# Minibinder variants against a Kiloniella response regulator

The target is a response regulator from Kiloniella, possibly a single domain of it.

Target sequence: MADILLAEDDDNLRYYLCRALERAGHNVISASNGQEAEETLSFHRFDLVLTDVVMPEKGGLELARIARYHQPEIKIMFITGFSGILMEEKDPSFKSDIVLSKPFHLRDLIDEVNKVVL

Starting binder: QYEFNLEFESREDLLFYLQQVLITYGPRGEPEVQRAFVRELERKGLVPSPSEIPERLREIYKRLLAEVRAQ

Backbone model:
Amino acid sequence: MADILLAEDDDNLRYYLCRALERAGHNVISASNGQEAEETLSFHRFDLVLTDVVMPEKGGLELARIARYHQPEIKIMFITGFSGILMEEKDPSFKSDIVLSKPFHLRDLIDEVNKVVL
Amino acid sequence: QYEFNLEFESREDLLFYLQQVLITYGPRGEPEVQRAFVRELERKGLVPSPSEIPERLREIYKRLLAEVRAQ
Repeated sequence: MADILLAEDDDNLRYYLCRALERAGHNVISASNGQEAEETLSFHRFDLVLTDVVMPEKGGLELARIARYHQPEIKIMFITGFSGILMEEKDPSFKSDIVLSKPFHLRDLIDEVNKVVL
Repeated sequence: QYEFNLEFESREDLLFYLQQVLITYGPRGEPEVQRAFVRELERKGLVPSPSEIPERLREIYKRLLAEVRAQ
């Protein structure tokens, strides 16, 4: 059981992700963009931020930095179709973060989330 | 060269995976990736009906199916 902030701008993917995480026994608050996710962080504490790297308003890397500023021990997990962007990011604070590359199976999501939070 | 894991544990997983392919490799992305994936689904008899795909993705999906089947 973990409190998860899910940031994904595609309504259909966000629905599947939220549904799968809730079925796995986690509490999920979802956001459709980086601005909404940042606002949610100001009202709630989370165990994990699960975020798409590329989003309107604020990207997932910026969101991760914001989350860590507020909760230094928070776990971060990125999902992306453009994993090359993360490979070119030289900030060492992201090197230990888990990355899921689209496409992935729902089982892969749940397994990786559980490894991080349980 | 693209390797896909076609071991779906449920219909929901299949539809989720397909929608990721349609969205991630969209109009100016890598249409060869989308065609390759749909071709593999066709070869394995796993192709979903367009009615199972969200409306905004249906026309793209129908086009990919037609392209794969014309080969």

All structures and effects on binding described here are computed predictions, not laboratory measurements.

## p.Glu9Arg/p.Asp13Asn

With p.Glu9Arg/p.Asp13Asn, predicted binding deteriorates sharply from the baseline, the best design so far and here the starting binder. The variant has no reliable placement. Binder loop residue Glu9 normally forms a salt bridge with target Arg107, which an arginine would probably repel. Asp13, in the binder's first helix, hydrogen-bonds to target His105 and the Leu106 backbone, and asparagine removes its charge.

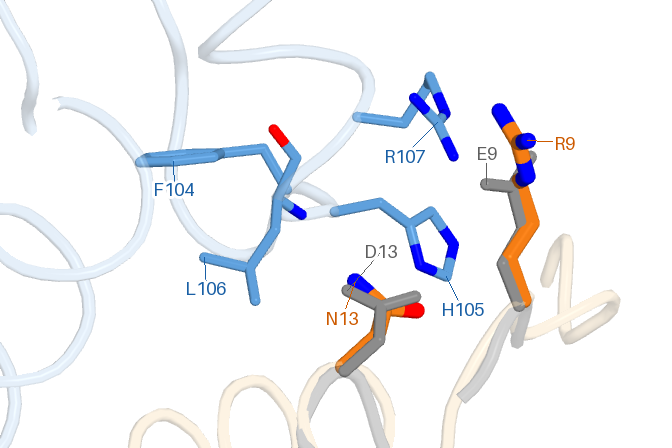
p.Asp13Asn/p.Glu9Arg overlaid on the earlier pose near target His105 and Arg107, with old side chains gray, new ones orange and target residues blue. Each close-up shows one of several predicted models, with close polar atoms joined by dashes; the text counts only contacts that most of the models share.

## p.Asn5Leu/p.Glu7His/p.Glu9Arg/p.Gln19Ala

This binder is a much weaker predicted hit than the baseline, with an uncertain pose. Arg9 again replaces the acidic partner of target Arg107, a plausible shared cause. Binder Asn5 and, faintly, Glu7 normally touch target His105, while alanine cannot keep binder Gln19's hydrogen bond to target Tyr16.

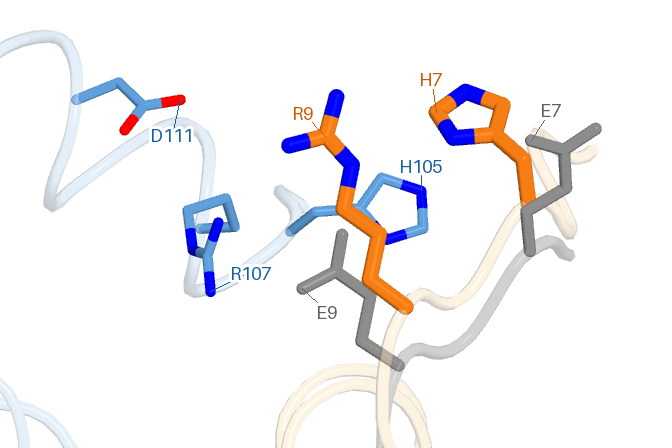
p.Glu9Arg/p.Glu7His near target His105, Arg107 and Asp111.

## p.Arg11Tyr/p.Ala36Glu/p.Arg56Lys/p.Lys62Glu

With these substitutions in place, predicted binding rises, and the variant becomes the baseline. Lys56, in the binder's third helix, keeps arginine's salt bridge to target Asp10, and the other substituted positions make no lasting target contact. Binder Phe4 newly rests against target Pro103, but the contacts do not reveal which substitution helps.

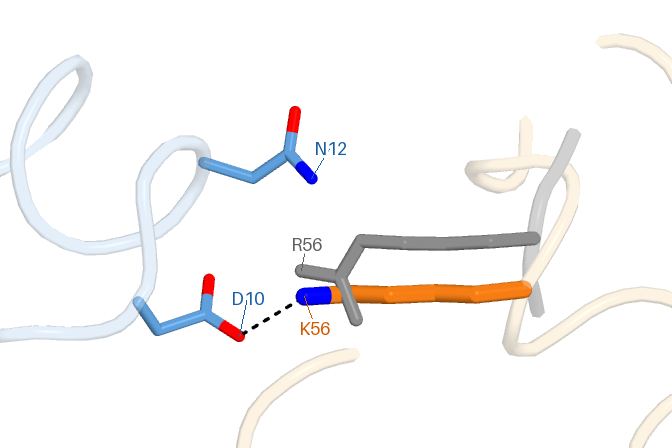
p.Arg56Lys beside target Asp10 and Asn12.

## p.Glu9Ile/p.Glu12Asp/p.Phe16Ile/p.Gln20Ile

Once this set is introduced, the modelled interaction weakens greatly and no dependable pose emerges. Binder Phe16 normally nestles among target Leu13, Tyr16, Leu17, Phe104 and Leu106, a hydrophobic pocket that isoleucine may underfill. Isoleucines also cannot reproduce binder Glu9's salt bridge or binder Gln20's hydrogen bond to the target Phe104 backbone. Binder Asp12 has less reach than glutamate toward target Arg19 and Arg23.

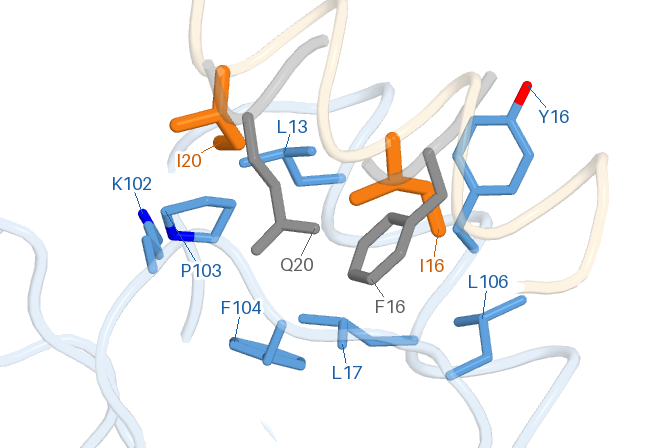
p.Phe16Ile/p.Gln20Ile overlaid on the earlier pose near target Leu13, Tyr16 and Phe104.

## p.Asn5His/p.Phe16Tyr/p.Tyr17His/p.Gln20Val

With these changes, the target is predicted to be engaged far worse than by the baseline, in no clear orientation. Binder Tyr16 would bring a hydroxyl into the hydrophobic pocket, and binder Val20 has no hydrogen-bonding side chain. Histidines replace binder Asn5, beside target His105, and binder Tyr17, which covers target Pro103, Phe104 and His105. Any of these could contribute.

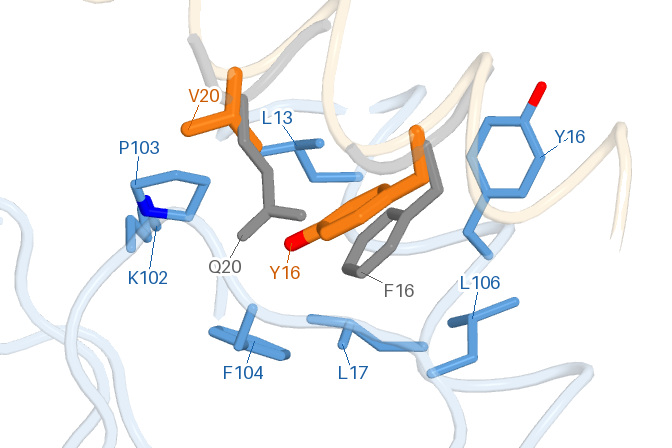
p.Phe16Tyr/p.Gln20Val overlaid on the earlier pose near target Leu13, Pro103 and Phe104.

## p.Asp13Met/p.Thr24Glu

In summary, p.Asp13Met/p.Thr24Glu is a large predicted setback, leaving the pose unresolved. Methionine lacks the carboxylate that binder Asp13 offers target His105 and the Leu106 backbone. Binder Thr24 lies against target loop residue Gly81, where a longer, charged glutamate may fit poorly.

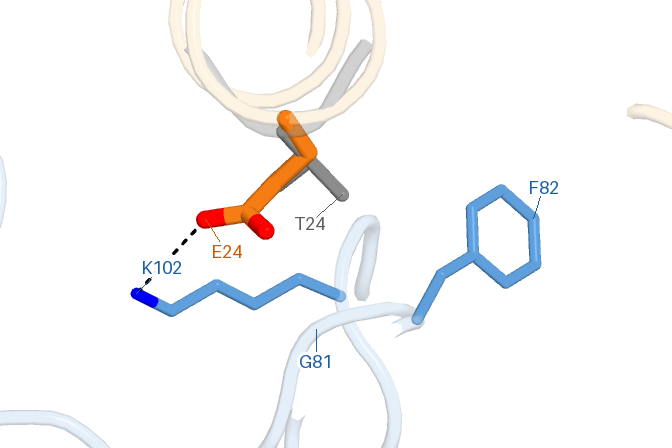
p.Thr24Glu near target Gly81, Phe82 and Lys102.

## p.Glu12Asp/p.Leu15Asp/p.Thr24Leu/p.Pro54Val

For this variant, predicted binding deteriorates severely from the baseline, without a trustworthy placement. Shortening binder Glu12 may break its salt bridges to target Arg19 and Arg23. Binder Leu15 only grazes target Tyr16, but aspartates at 12 and 15 could destabilize the helix. The binder's Thr24 and Pro54, against target Gly81 and Asn12 respectively, also change shape.

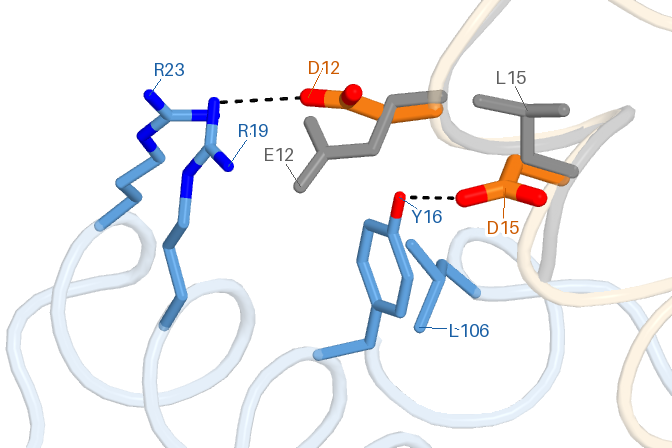
p.Glu12Asp/p.Leu15Asp near target Tyr16, Arg19 and Arg23.

## p.Phe16Trp/p.Ser49Glu

The binder with p.Phe16Trp/p.Ser49Glu is a stronger predicted hit and becomes the baseline. Binder Trp16 keeps phenylalanine's pocket contacts and adds a hydrogen bond to the target Phe104 backbone, something its ring NH makes possible. Binder position 49 has no stable contact either way.

Neighbouring contacts shift. Binder Glu7 gains a backbone hydrogen bond and Asp13 a salt bridge, both with target Arg107, and binder Ile23 meets target Asp10. Binder Glu12 loses target Arg23 and Leu106, and binder Asp13 loses its Leu106 backbone bond.

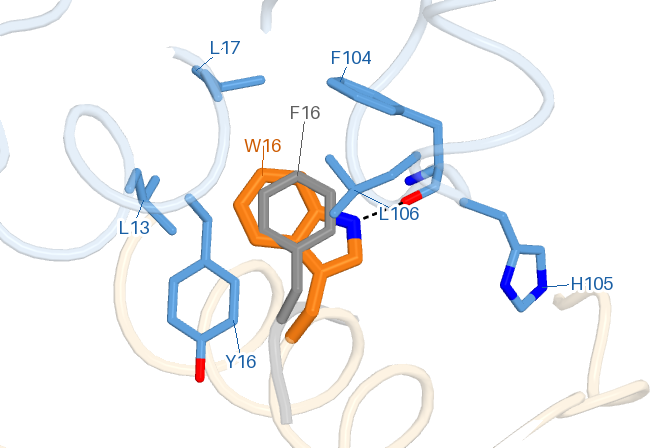
p.Phe16Trp among target Leu13, Tyr16, Leu17, Phe104 and Leu106.

## p.Asn5Thr/p.Glu9Asp/p.Trp16Pro/p.Gln20Ile

With this combination in place, predicted binding falls steeply and the pose is indeterminate. Proline at binder position 16 probably vacates the pocket and distorts the first helix. Binder Ile20 cannot hydrogen-bond through its side chain, while the loop changes at binder positions 5 and 9 may loosen the hold on target His105 and Arg107.

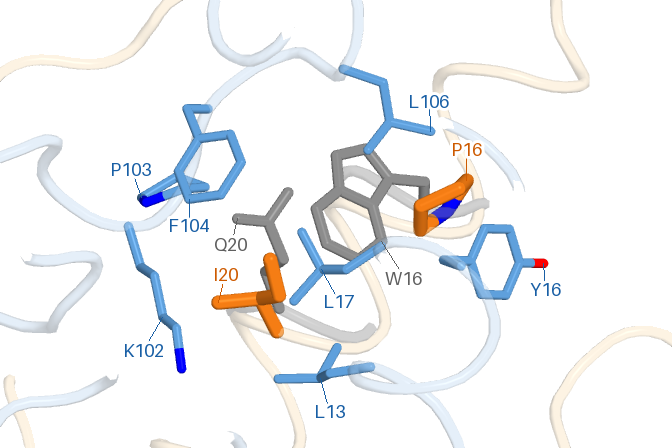
p.Trp16Pro/p.Gln20Ile overlaid on the earlier pose near target Leu13, Tyr16 and Phe104.

## p.Trp16Phe/p.Ser51Glu

Once p.Trp16Phe/p.Ser51Glu is introduced, the modelled interaction weakens. Binder Phe16 still occupies the pocket but lacks tryptophan's hydrogen bond, and binder Glu51 makes no lasting contact. Binder Glu7 and Asp13 release target Arg107, while binder Glu12 and Asp13 regain target Leu106. Binder Thr24 shifts from target Lys102 to Gly81. The reversal suggests that tryptophan helps in this background, although Glu51 is not tested separately.

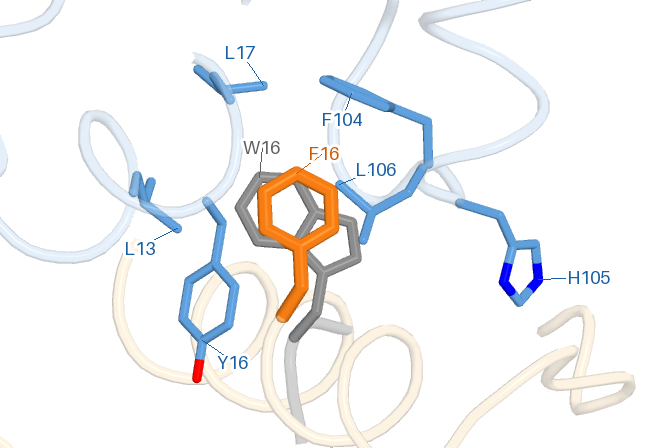
p.Trp16Phe among target Leu13, Tyr16, Leu17, Phe104 and Leu106.

## p.Tyr17Met/p.Gln20Ile/p.Val21Ile/p.Lys56Asn

With these substitutions, the target is predicted to be engaged much worse than by the baseline, with no settled pose. Binder Tyr17, Gln20 and Val21 all rest on target Pro103, so that surface is reshaped and loses both an aromatic ring and a hydrogen-bonding amide. Neutral Asn56 on the binder cannot preserve the salt bridge to target Asp10.

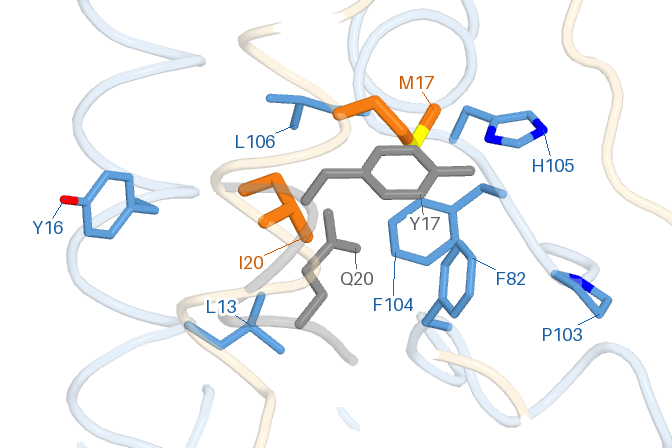
p.Tyr17Met/p.Gln20Ile near target Pro103, Phe104 and His105.

## p.Trp16Phe/p.Pro27Lys/p.Glu40Lys/p.Ser51Glu

In summary, this set is a predicted improvement and becomes the baseline. Lys27, in the binder's first helix, forms a new salt bridge with target loop residue Asp9. Binder Lys40 and Glu51 have no persistent target contacts. With binder Phe16 restored, the hydrogen bond from tryptophan goes, and the earlier shifts at binder Glu7, Glu12, Asp13 and Ile23 reverse.

Since p.Trp16Phe/p.Ser51Glu alone fares worse, the gain points to p.Pro27Lys/p.Glu40Lys. Lys27 is the likelier contributor, given its new contact, but the two are not separated.

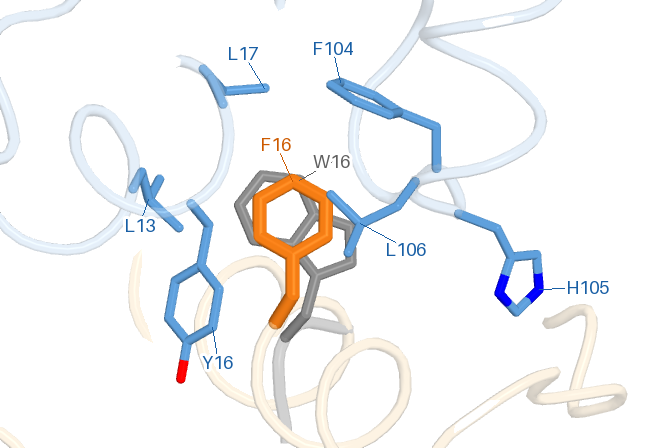
p.Trp16Phe beside target Leu13, Tyr16, Phe104 and Leu106.

## p.Asp13Ala/p.Phe16Trp/p.Tyr17Phe/p.Lys27Val

For this variant, predicted binding deteriorates heavily from the baseline, and its placement is unreliable. Binder Trp16 is accommodated earlier, so the other changes are likelier causes. They strip the binder of Asp13's hydrogen bonds, Tyr17's hydroxyl and Lys27's salt bridge to target Asp9.

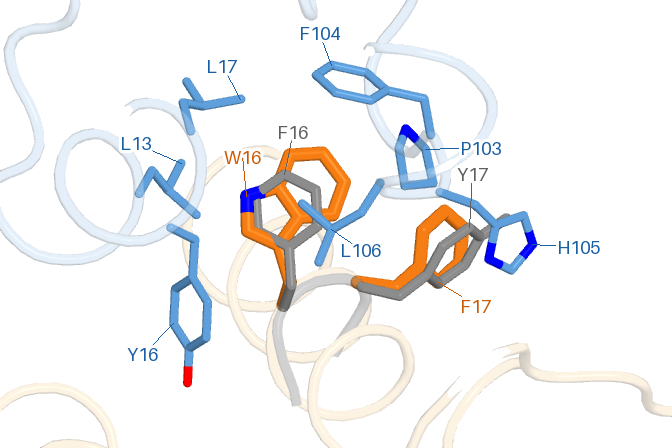
p.Phe16Trp/p.Tyr17Phe overlaid on the earlier pose near target Pro103, Phe104 and His105.

## p.Phe16Leu/p.Tyr17Trp/p.Tyr25Glu/p.Pro54Asp

This binder is a far weaker predicted hit than the baseline and lacks a convincing pose. Binder Leu16 may underfill the pocket, while binder Trp17 may crowd the target's Pro103–His105 loop. Acids also replace binder Tyr25, which brushes target Pro103, and binder Pro54, which touches target Asn12.

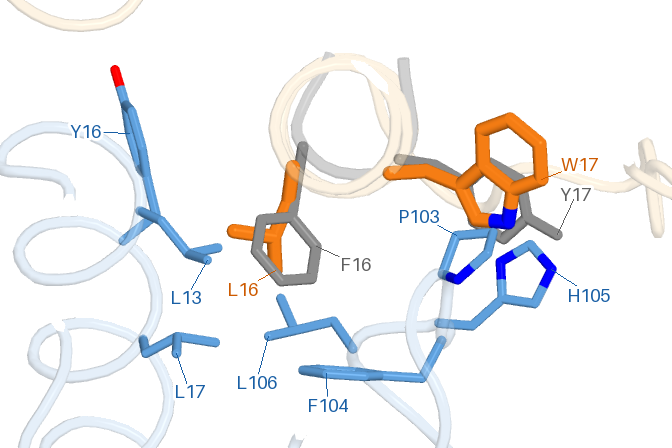
p.Phe16Leu/p.Tyr17Trp near target Leu13, Pro103, Phe104 and His105.

## p.Glu9Ser/p.Gln20Thr/p.Arg28Tyr/p.Pro54Val

With these changes in place, predicted binding falls sharply and no firm pose remains. In the baseline, binder Arg28 hydrogen-bonds to the target Gly81 backbone and leans on target Phe82, which a rigid tyrosine may not reproduce. Binder Ser9 cannot form a salt bridge, Thr20 is probably too short to reach the target Phe104 backbone, and Val54 alters the loop beside target Asn12.

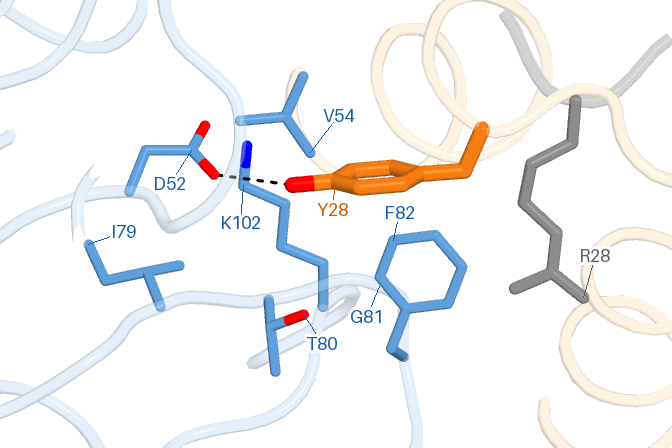
p.Arg28Tyr near target Gly81, Phe82 and Lys102.

## p.Gln19Glu/p.Arg28Leu

Once p.Gln19Glu/p.Arg28Leu is introduced, the modelled interaction weakens. Binder Glu19 retains the hydrogen bond to target Tyr16. Binder Leu28 still touches target Phe82 but loses the bond to the Gly81 backbone. That loss is a plausible cause, although the added charge at position 19 may also matter.

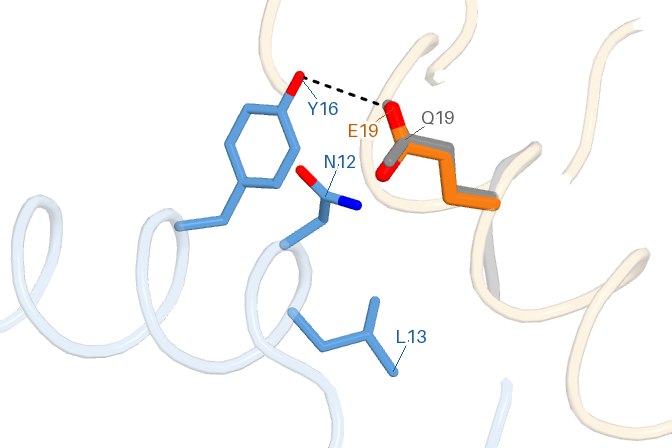
p.Gln19Glu near target Asn12, Leu13 and Tyr16.

## p.Phe16Trp/p.Tyr17Met/p.Lys27Phe/p.Arg28Ala

With this set, the target is predicted to be engaged far worse than by the baseline, in an undetermined orientation. Binder Phe27 and Ala28 cannot maintain the polar links to target Asp9 and Gly81, and binder Met17 offers no ring to the target's Pro103 loop. Tryptophan at binder position 16 apparently cannot compensate.

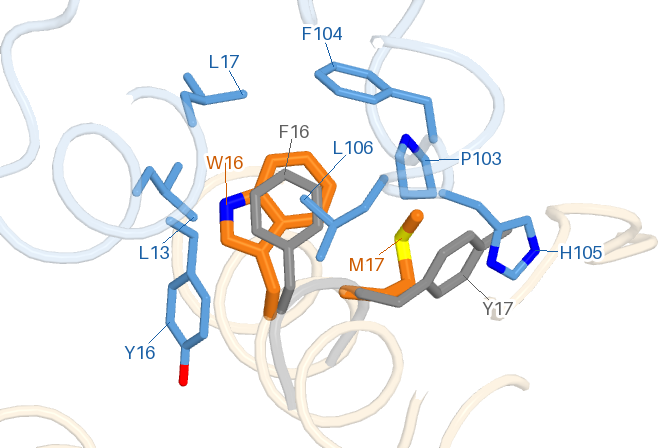
p.Phe16Trp/p.Tyr17Met overlaid on the earlier pose near target Leu13, Pro103 and Phe104.

## The final design and what the predictions favor

The best design carries p.Arg11Tyr/p.Pro27Lys/p.Ala36Glu/p.Glu40Lys/p.Ser49Glu/p.Ser51Glu/p.Arg56Lys/p.Lys62Glu. It is predicted to bind far better than the start, with a confidently modelled interface.

Final sequence: QYEFNLEFESYEDLLFYLQQVLITYGKRGEPEVQREFVRKLERKGLVPEPEEIPEKLREIYERLLAEVRAQ

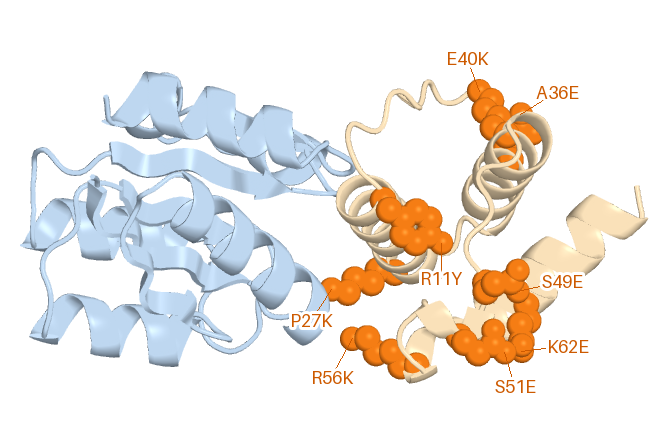
The final complex, with the target pale blue, the binder pale orange and side chains that differ from the start as orange spheres.

The predictions favor a binder whose first helix puts phenylalanine or tryptophan at position 16, in the pocket between target Leu13, Tyr16, Leu17, Phe104 and Leu106. Beside it, they favor binder Tyr17 across the target's Pro103–His105 loop, with Asp13 and Gln20 hydrogen-bonding to the target backbone.

Around this core, the favored charges complement the target's. Binder Glu9 faces target Arg107, and binder Glu12 faces target Arg19 and Arg23. At the other end, binder Lys27 meets target Asp9, a basic residue at binder position 56 meets target Asp10, and binder Arg28 reaches the target Gly81 backbone.

The predictions disfavor variants that reverse or remove these charges, shorten the polar side chains, put a nonaromatic residue at binder position 16 or rework several core contacts at once. Because every variant combines substitutions, these preferences for individual positions remain inferences.